# A minibinder on a bacterial PPC domain

The binder covers a patch of a bacterial PPC domain-containing protein made mostly of β-strands, with adjoining loops and one side of a helix. Acidic and basic side chains share this surface with leucines and aromatic rings. Every structure here is a model, so read each effect on binding as a prediction rather than a measurement.

Target sequence: MWFFKPETFFLERLNHGADLLGSITEIFRQHRGRMGSFTAIGAVKKAHIAFYDQERKEYLDSVIDEPAEILSCVGNVSEVEGEISVHAHITLGYRDGIARGGHLLEGTEVFACELFGAILEGEVLCREFDDVTGLKLWKRE

Starting binder, 81 residues: MTFAEWLRENPPDPDDEASLLAQFSAYLRRLRRAGVRPRRLTEDEKDEAYEVVVEAYGDVDEDSLFGPRGRIARLNNQMLI

A model of the two together, with the target as the first chain:
């Protein structure tokens, strides 16, 4: 378990046409947020998401080229090999009330988006490869 | 197999940059299925892949794709966590 203090909270409106995950990443980088938490709501023009196949230990990605509501976008910020790494999951609402979602990837285009972020003060967590899951997880001592 | 070698066998659509992201996703799946531990691309691997990308897309900014803030670099990192 790791404890943090809030350093700062912010609200931001993301740019129309921008990449959702890329925008979140750059906002935290520009404000030196090496540890963070965030939520966002809004709408996307298209989505790129993934599902982790736990047996094969591989992501299966999909592009959904349809407008959608961002019902939730939640995630955290930490480091991988000394670089800022944003981990986010997204839930999307479609025309018929169908919800779809998964692991957020590059290629998700913003229509309109309002981001709440928290920059955290404390130990910087770094992800390392874990043989059991096949993913990079926060290292435990 | 390198990403450059993959792209030569599986060329991206020159009219669709999203096809490059899709090819990188497929390449990562190939490596995982071959038992290769996931990692970031080396600078040499990036340079070789960029040569193939230029042949497909023409005047594409290398840093916008393979730089530390580039689309391929972001996708690579996202597929590791």
């Amino acid at each position: 378990m790791w404890f943090f203090k809030p350093e700062t909270f912010f609200l931001e409106r993301l740019n129309h046409g921008a990449d959702l995950l890329g925008s979140i990443t750059e906002i935290f980088r520009q404000h030196r947020g090496r540890m963070g938490s965030f939520t966002a709501i809004g709408a996307v023009k298209k989505a790129h998401i993934a599902f982790y196949d736990q047996e094969r230990k591989e992501y299966l990605d999909s592009v959904i080229d349809e407008p959608a509501e961002i019902l939730s976008c939640v995630g955290n910020v930490s480091e991988v090999e000394g670089e800022i790494s944003v981990h986010a999951h997204i839930t999307l609402g479609y025309r018929d009330g169908i919800a779809r979602g998964g692991h957020l990837l590059e290629g998700t285009e913003v229509f309109a988006c309002e981001l709440f972020g928290a920059i955290l003060e404390g130990e910087v967590l770094c992800r390392e490869f874990d043989d059991v899951t096949g993913l990079k997880l926060w290292k435990r001592e | 197999m390198t990403f450059a070698e993959w792209l030569r066998e599986n060329p991206p659509d020159p009219d669709d940059e999203a096809s490059l992201l899709a090819q990188f996703s497929a390449y990562l799946r190939r490596l995982r299925r071959a038992g290769v531990r996931p990692r970031r691309l080396t600078e040499d691997e990036k340079d070789e892949a960029y040569e193939v990308v230029v042949e497909a897309y023409g005047d594409v900014d290398e840093d916008s794709l393979f730089g530390p803030r580039g689309r391929i670099a972001r996708l690579n990192n996202q597929m590791l966590i």

The binder meets the target mainly through helix 2, the loop after it, and helix 5 with its neighboring residues. Each round mutates the best design so far, the parent, and is compared with it.

## Helices 2 and 5

Round 1 tries R33->H with R74->I, and the probable result is a large impairment. In the parent, R33 on helix 2 makes a salt bridge with target E58, despite lying near target R56, and R74 on helix 5 rests against target G22 and E106. The mutant has no reliable docked model. Removing positive charge beside glutamates is a plausible cause, but we cannot divide the blame between the mutations.

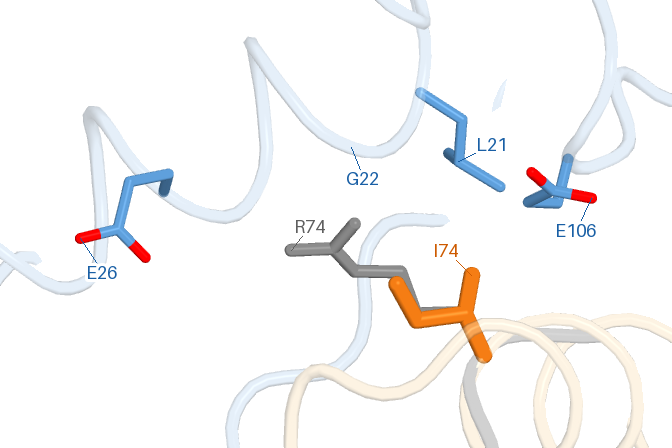
R74->I beside target G22 and E106, with the old side chain in gray, the new one in orange and target residues in blue, as in all the close-ups. Here and below, any dashes link polar atoms that lie close in one sampled model; the text counts only contacts that most of the models share.

The verdict on Q78->R, in round 2, is sharply reduced predicted binding. Q78, on helix 5, lies against target L21 and L105 while its backbone hydrogen-bonds to target H103. The arginine version cannot be placed with confidence. I suspect that a longer, charged side chain fits poorly between those leucines.

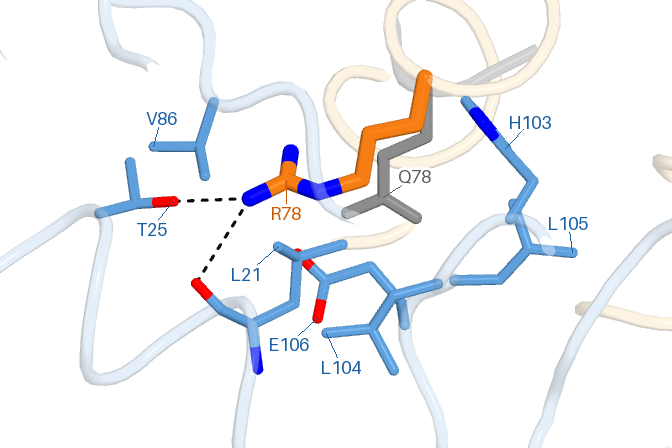
Q78->R among target L21, H103 and L105.

In round 3 the mutant is R32->I with R74->G, and modeled binding is greatly diminished. R32, on helix 2, hydrogen-bonds to the backbone of target K57 and G134 and leans on target E58. Isoleucine cannot make those bonds, and glycine at 74 removes a side chain and may loosen helix 5. With no dependable complex to inspect, either could be responsible.

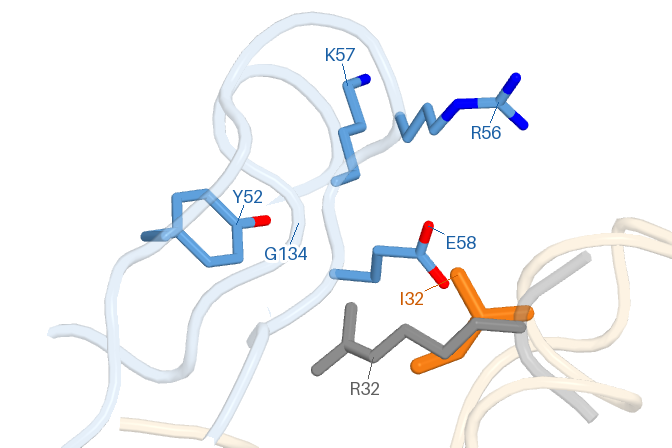
R32->I near target K57, E58 and G134.

If you make S25->D and L75->V, as round 4 does, predicted binding goes down steeply. S25 on helix 2 hydrogen-bonds to target D61, so aspartate would bring like charges together. L75 on helix 5 touches target L105, and valine is both shorter and less comfortable in a helix. Both explanations are guesses, since the mutations come together and yield no convincing pose.

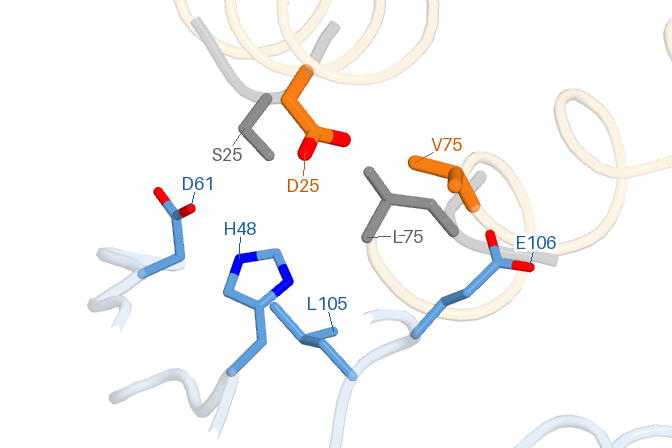
S25->D and L75->V with target D61 and L105.

## Around target E106

Round 5's R71->L probably leaves the binder holding the target far less tightly. R71, on helix 5, lies along target E106 and forms a salt bridge with it. Leucine offers hydrocarbon but no charge, and the model no longer docks reliably. This is a single mutation, so the loss belongs to position 71.

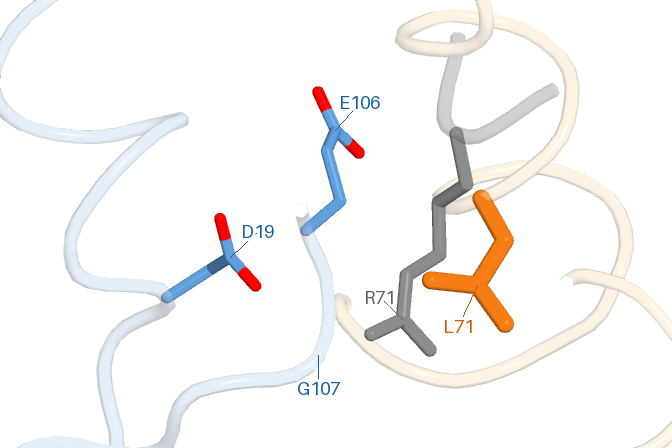
R71->L near target D19, E106 and G107.

For R40->Y with R71->A, in round 6, a large impairment is probable. R40, in the loop after helix 2, hydrogen-bonds to the backbone of target V80 and sits against target E81 and E83, an acidic setting that should suit arginine. Alanine at 71 gives up the E106 salt bridge. No trustworthy pose emerges, and because changing 71 alone can do that, we learn little about tyrosine at 40.

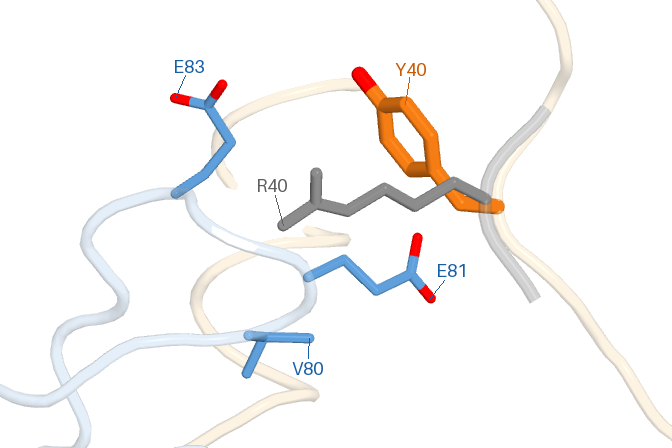
R40->Y, overlaid on the parent's pose, beside target V80, E81 and E83.

The verdict on round 7, L21->K with R71->F, is much weaker predicted binding. Binder L21, on helix 2, only grazes target E106. A lysine there might seem able to supply the charge removed from 71, but there is no sign of rescue, and the binder's placement becomes uncertain.

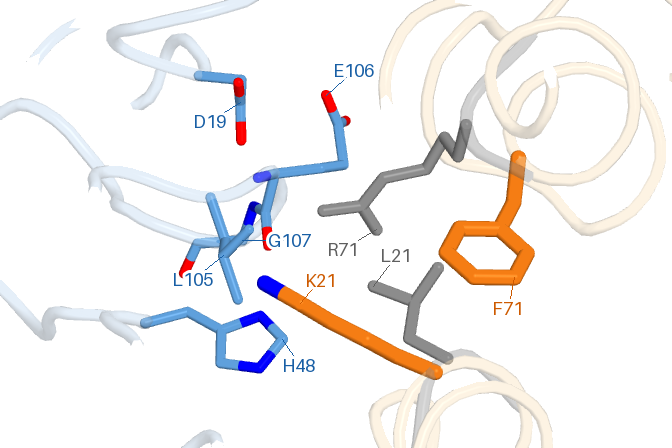
R71->F and L21->K, overlaid on the parent's pose, near target D19, L105 and E106.

Round 8's mutant carries R71->K and R74->L, and modeled binding is roughly preserved. K71 still lies against target E106, though without the salt bridge. L74 also touches E106 but loses target G22, and binder Q78 gains a hydrogen bond to the backbone of target L104. I infer that positive charge at 71 matters more than the exact bridge, and that arginine at 74 is replaceable, at least in this pairing. With no clear gain, the parent stays.

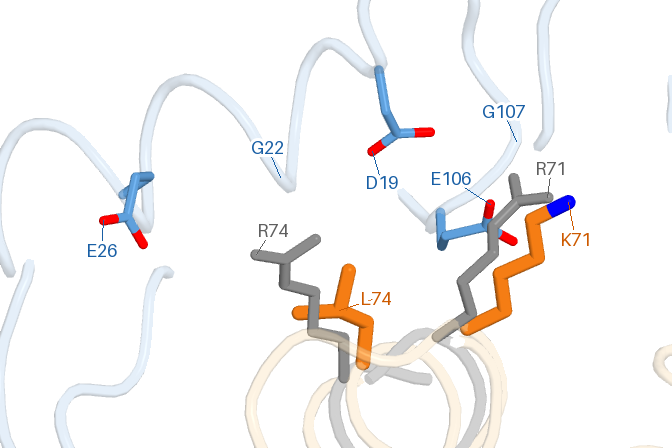
R74->L and R71->K near target D19, G22 and E106.

If you make R71->M alone, in round 9, expected binding falls a long way. Methionine is long and flexible enough to imitate the arginine stalk lying on target E106, yet it gives no credible complex. Every uncharged residue tried at 71 comes with a large loss, which points to charge rather than reach.

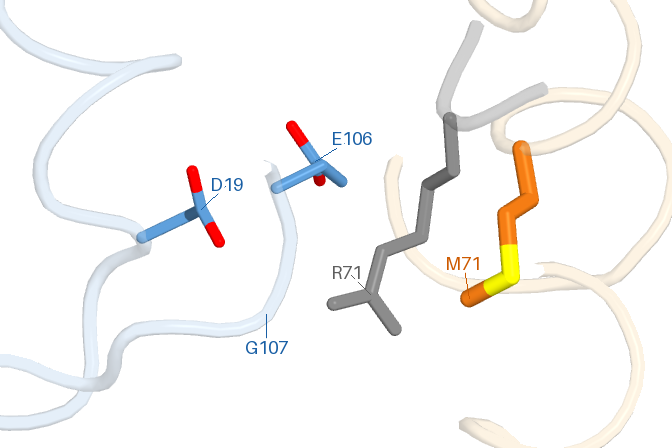
R71->M, overlaid on the parent's pose, near target D19, E106 and G107.

In round 10, R74->H probably leaves the binder holding less tightly. Histidine makes a hydrogen bond to target E106, but gives up arginine's packing against that residue and target G22. Since the leucine mutant keeps its packing on E106 and holds level, nonpolar contact may be worth more here than a hydrogen bond.

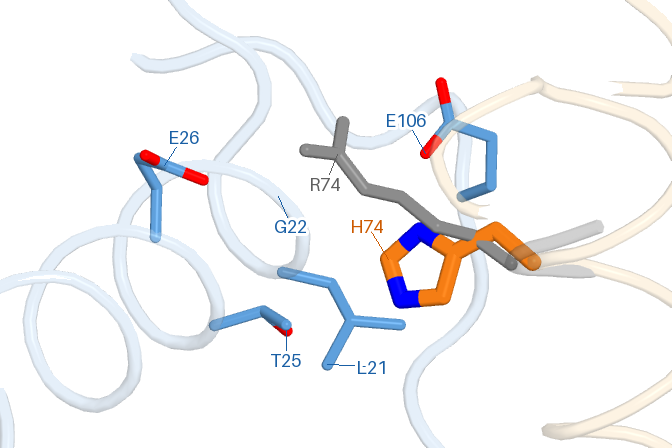
R74->H near target G22, E26 and E106.

## The strand from target K57 to D61 and the flanking contacts

Round 11 pairs R69->W with M79->W, for a probable large impairment. R69, in the loop before helix 5, makes a salt bridge with target E26 and lies against the like-charged target R29. M79, on helix 5, fits against target Y59, D61 and L105. Tryptophan might crowd that spot, but the mutant has no reliable pose, and neither change is tested alone.

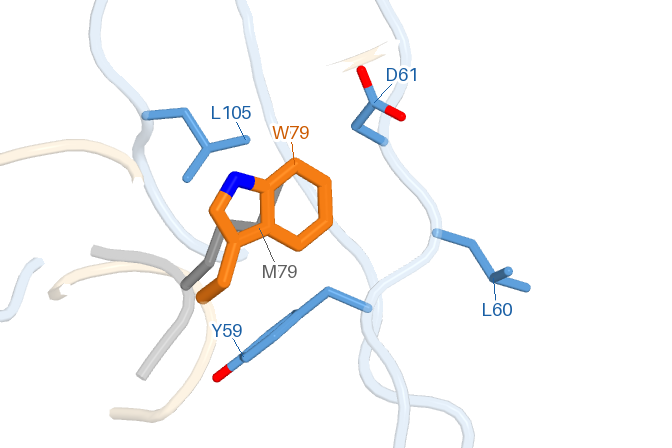
M79->W among target Y59, L60, D61 and L105.

The verdict on R32->N, in round 12, is improved predicted binding. Arginine's bonds to the backbone of target K57 and G134 give way to asparagine's hydrogen bonds with the backbone of target R56 and with target E58. Binder P38 loses its contact with target F129. A short amide can both donate and accept hydrogen bonds, and it probably benefits from bringing no positive charge toward target R56 and K57. This mutant becomes the parent.

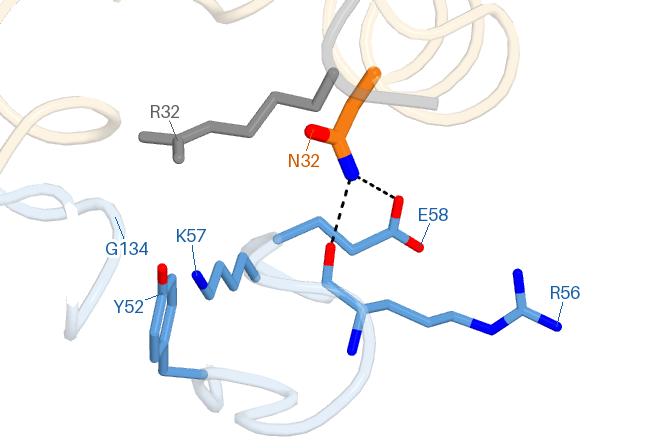
R32->N near target R56, K57, E58 and G134.

Round 13's mutant is N32->F with L80->V, and modeled binding is strongly diminished. F32 rests on target E58 but cannot make asparagine's hydrogen bonds. V80, on helix 5, keeps leucine's packing and backbone-to-backbone bond with target K136. Elsewhere, binder R71 gains a salt bridge to target D19, while binder R29 stops packing on E58, R40 loses its bond to target V80, and R69 loses its bridge to target E26. The contacts make position 32 the likelier culprit, without proving it.

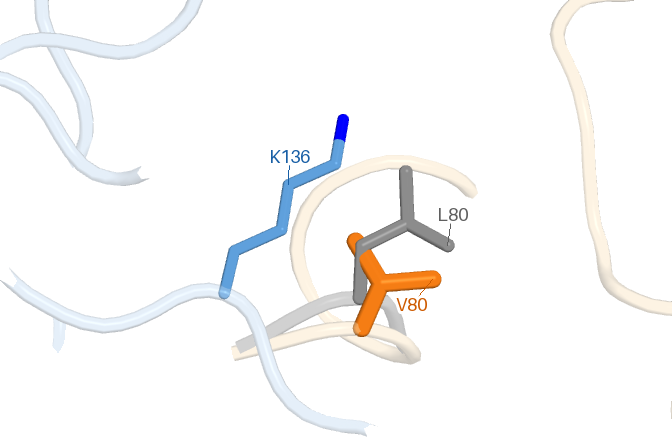
L80->V beside target K136.

If you make R37->E, in round 14, predicted binding goes down. R37, in the loop after helix 2, lies against the ring of target F129, whereas glutamate finds no lasting partner. An aromatic face suits a cation better than a carboxylate, and nearby target D131 may repel the new charge.

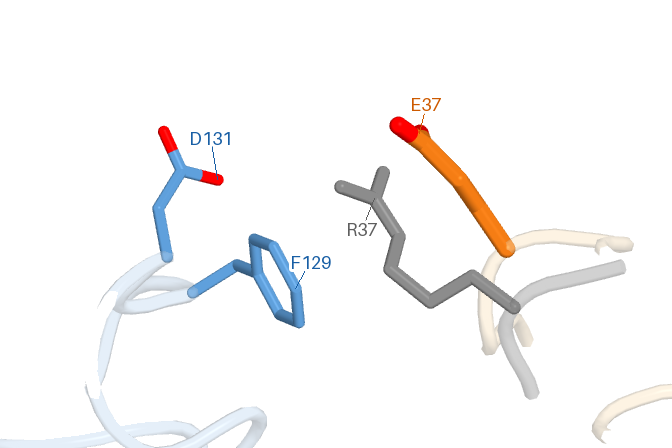
R37->E near target F129 and D131.

Round 15's N32->Y probably leaves the binder holding far less tightly. The hydrogen bonds to target R56 and E58 disappear, and tyrosine only brushes target K57 and E58. This isolates position 32 and supports the suspicion about phenylalanine: a large ring seems a poor substitute for a compact polar group.

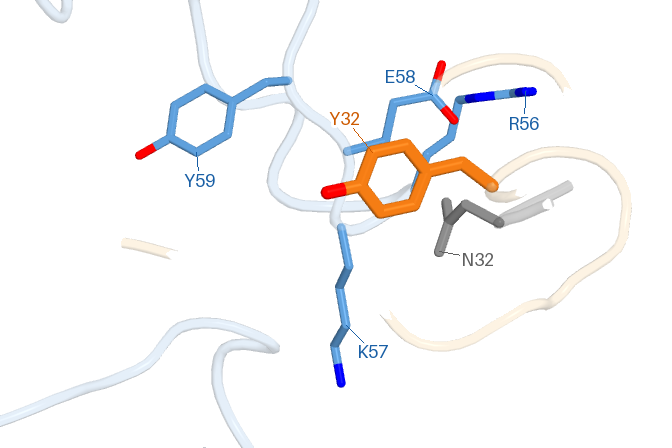
N32->Y beside target R56, K57, E58 and Y59.

R37->A with R69->H, in round 16, is probably a wash. A37 loses target F129. H69 stays against target R29 but drops the salt bridge to target E26, along with the clash of like charges, and binder R71 picks up target D19. The glutamate penalty at 37 may therefore reflect its charge more than the lost packing, although compensation from H69 is possible. The parent is unchanged.

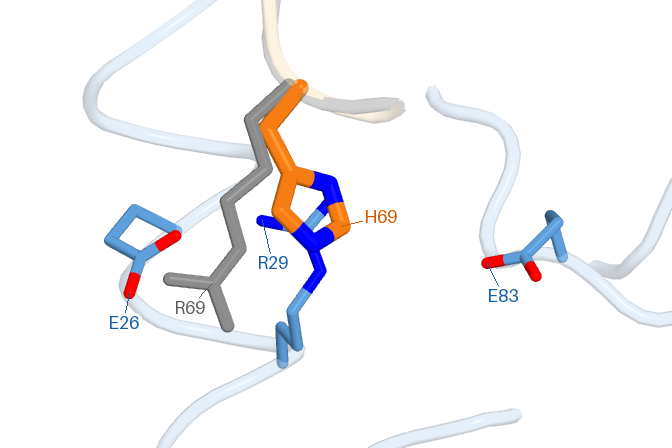
R69->H near target E26, R29 and E83.

## The binder's C-terminus and the rim of the site

The verdict on S64->E with L80->M, in round 17, is improved predicted binding. Position 64, on helix 4, has no persistent target contact before or after, and M80 keeps leucine's packing and backbone bond with target K136. The differences lie elsewhere: binder R71 bridges to target D19, L75 reaches target E106, and N77 hydrogen-bonds to target S85. Meanwhile binder R69 loses its bridge to target E26, Q78 its bond to the backbone of target V86, and M79 its packing on target D61. Helix 5 may have settled differently, but neither mutation can take the credit alone. Both are carried forward.

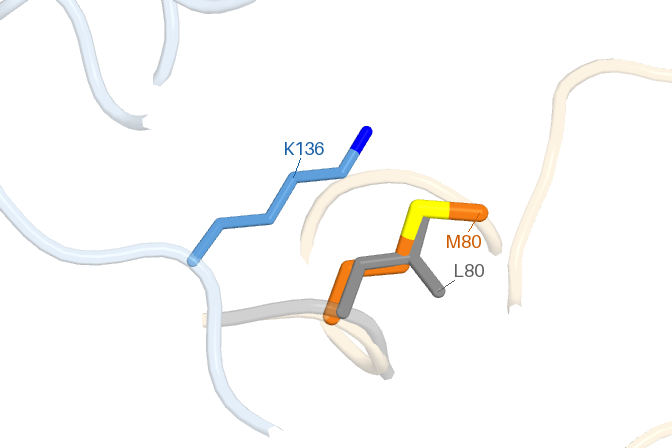
L80->M beside target K136.

In round 18 the mutant is A22->V with E51->A, and modeled binding is enhanced. A22, on helix 2, only skims target D61, and valine extends that light touch to target H48 and V63. Position 51, on helix 3, makes no regular target contact with either residue. Valine may fill a little space at the rim, but such faint contacts do not really explain the gain. The pair enters the parent.

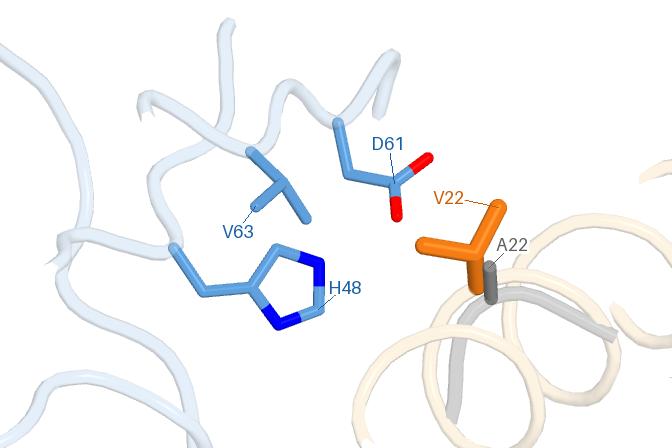
A22->V near target H48, D61 and V63.

If you make R29->V and I81->F, in round 19, predicted binding drops sharply. Binder R29, on helix 2, lies on target E58, hydrogen-bonds to the backbone of target Y59 and forms a salt bridge with target D61. Valine can supply neither polar interaction. The terminal I81 sits against target H87 and R127, with its backbone bonded to Y59, and phenylalanine may be too bulky there. No dependable pose remains to separate these effects, and the parent stands.

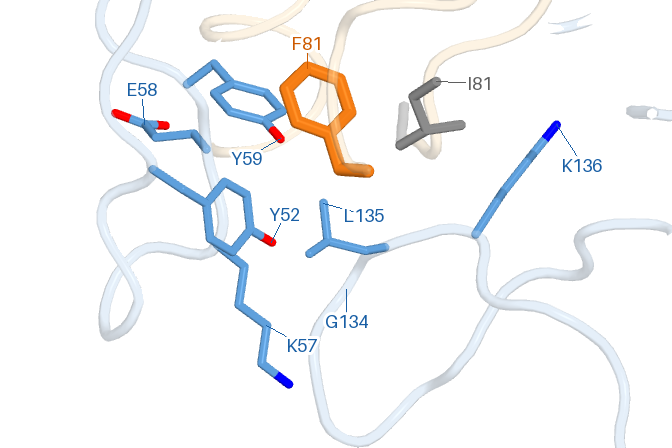
I81->F, overlaid on the parent's pose, near target Y59, L135 and K136.

## What this surface wants

The best design is the round 18 mutant, carrying A22->V, R32->N, E51->A, S64->E and L80->M. It is predicted to bind far better than the starting design, with a confidently modeled interface.

Its sequence: MTFAEWLRENPPDPDDEASLLVQFSAYLRRLNRAGVRPRRLTEDEKDEAYAVVVEAYGDVDEDELFGPRGRIARLNNQMMI

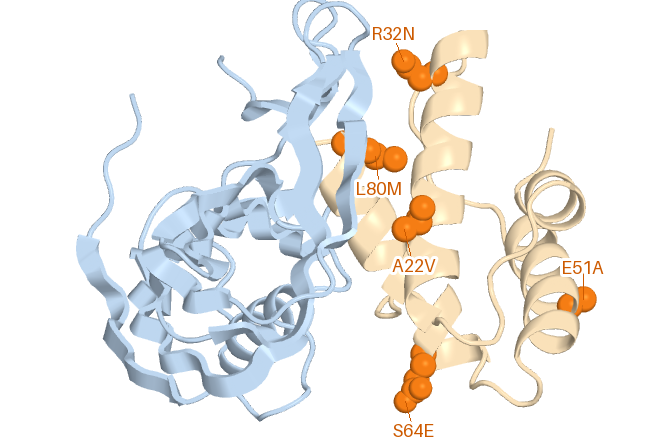
The final complex, with the target in pale blue, the binder in pale orange and the side chains that differ from the start as orange spheres.

The predictions favor a positive side chain at binder position 71, where arginine pairs with target D19 and E106, and a compact hydrogen-bonding one at 32, where asparagine meets target R56 and E58. They also favor keeping glutamine at 78, between target L21 and L105.

On helix 2, binder S25, R29 and R33 provide polar and positive partners for target D61 and E58, and in the next loop R40 does the same for target E81. Binder L75, M79 and I81 supply nonpolar packing around target Y59, H87 and L105. These positions change only in paired mutants, so the case for keeping each is less direct. Position 80 holds target K136 partly through its backbone, and the best model has methionine there. Positions 37, 69 and 74 appear more forgiving.

The models argue against uncharged residues at 71, aromatic rings at 32, arginine at 78, glutamate at 37 and histidine at 74. Overall, they favor matching the target's carboxylates with cations or hydrogen-bond donors while keeping the nonpolar side chains that fit its leucines and rings.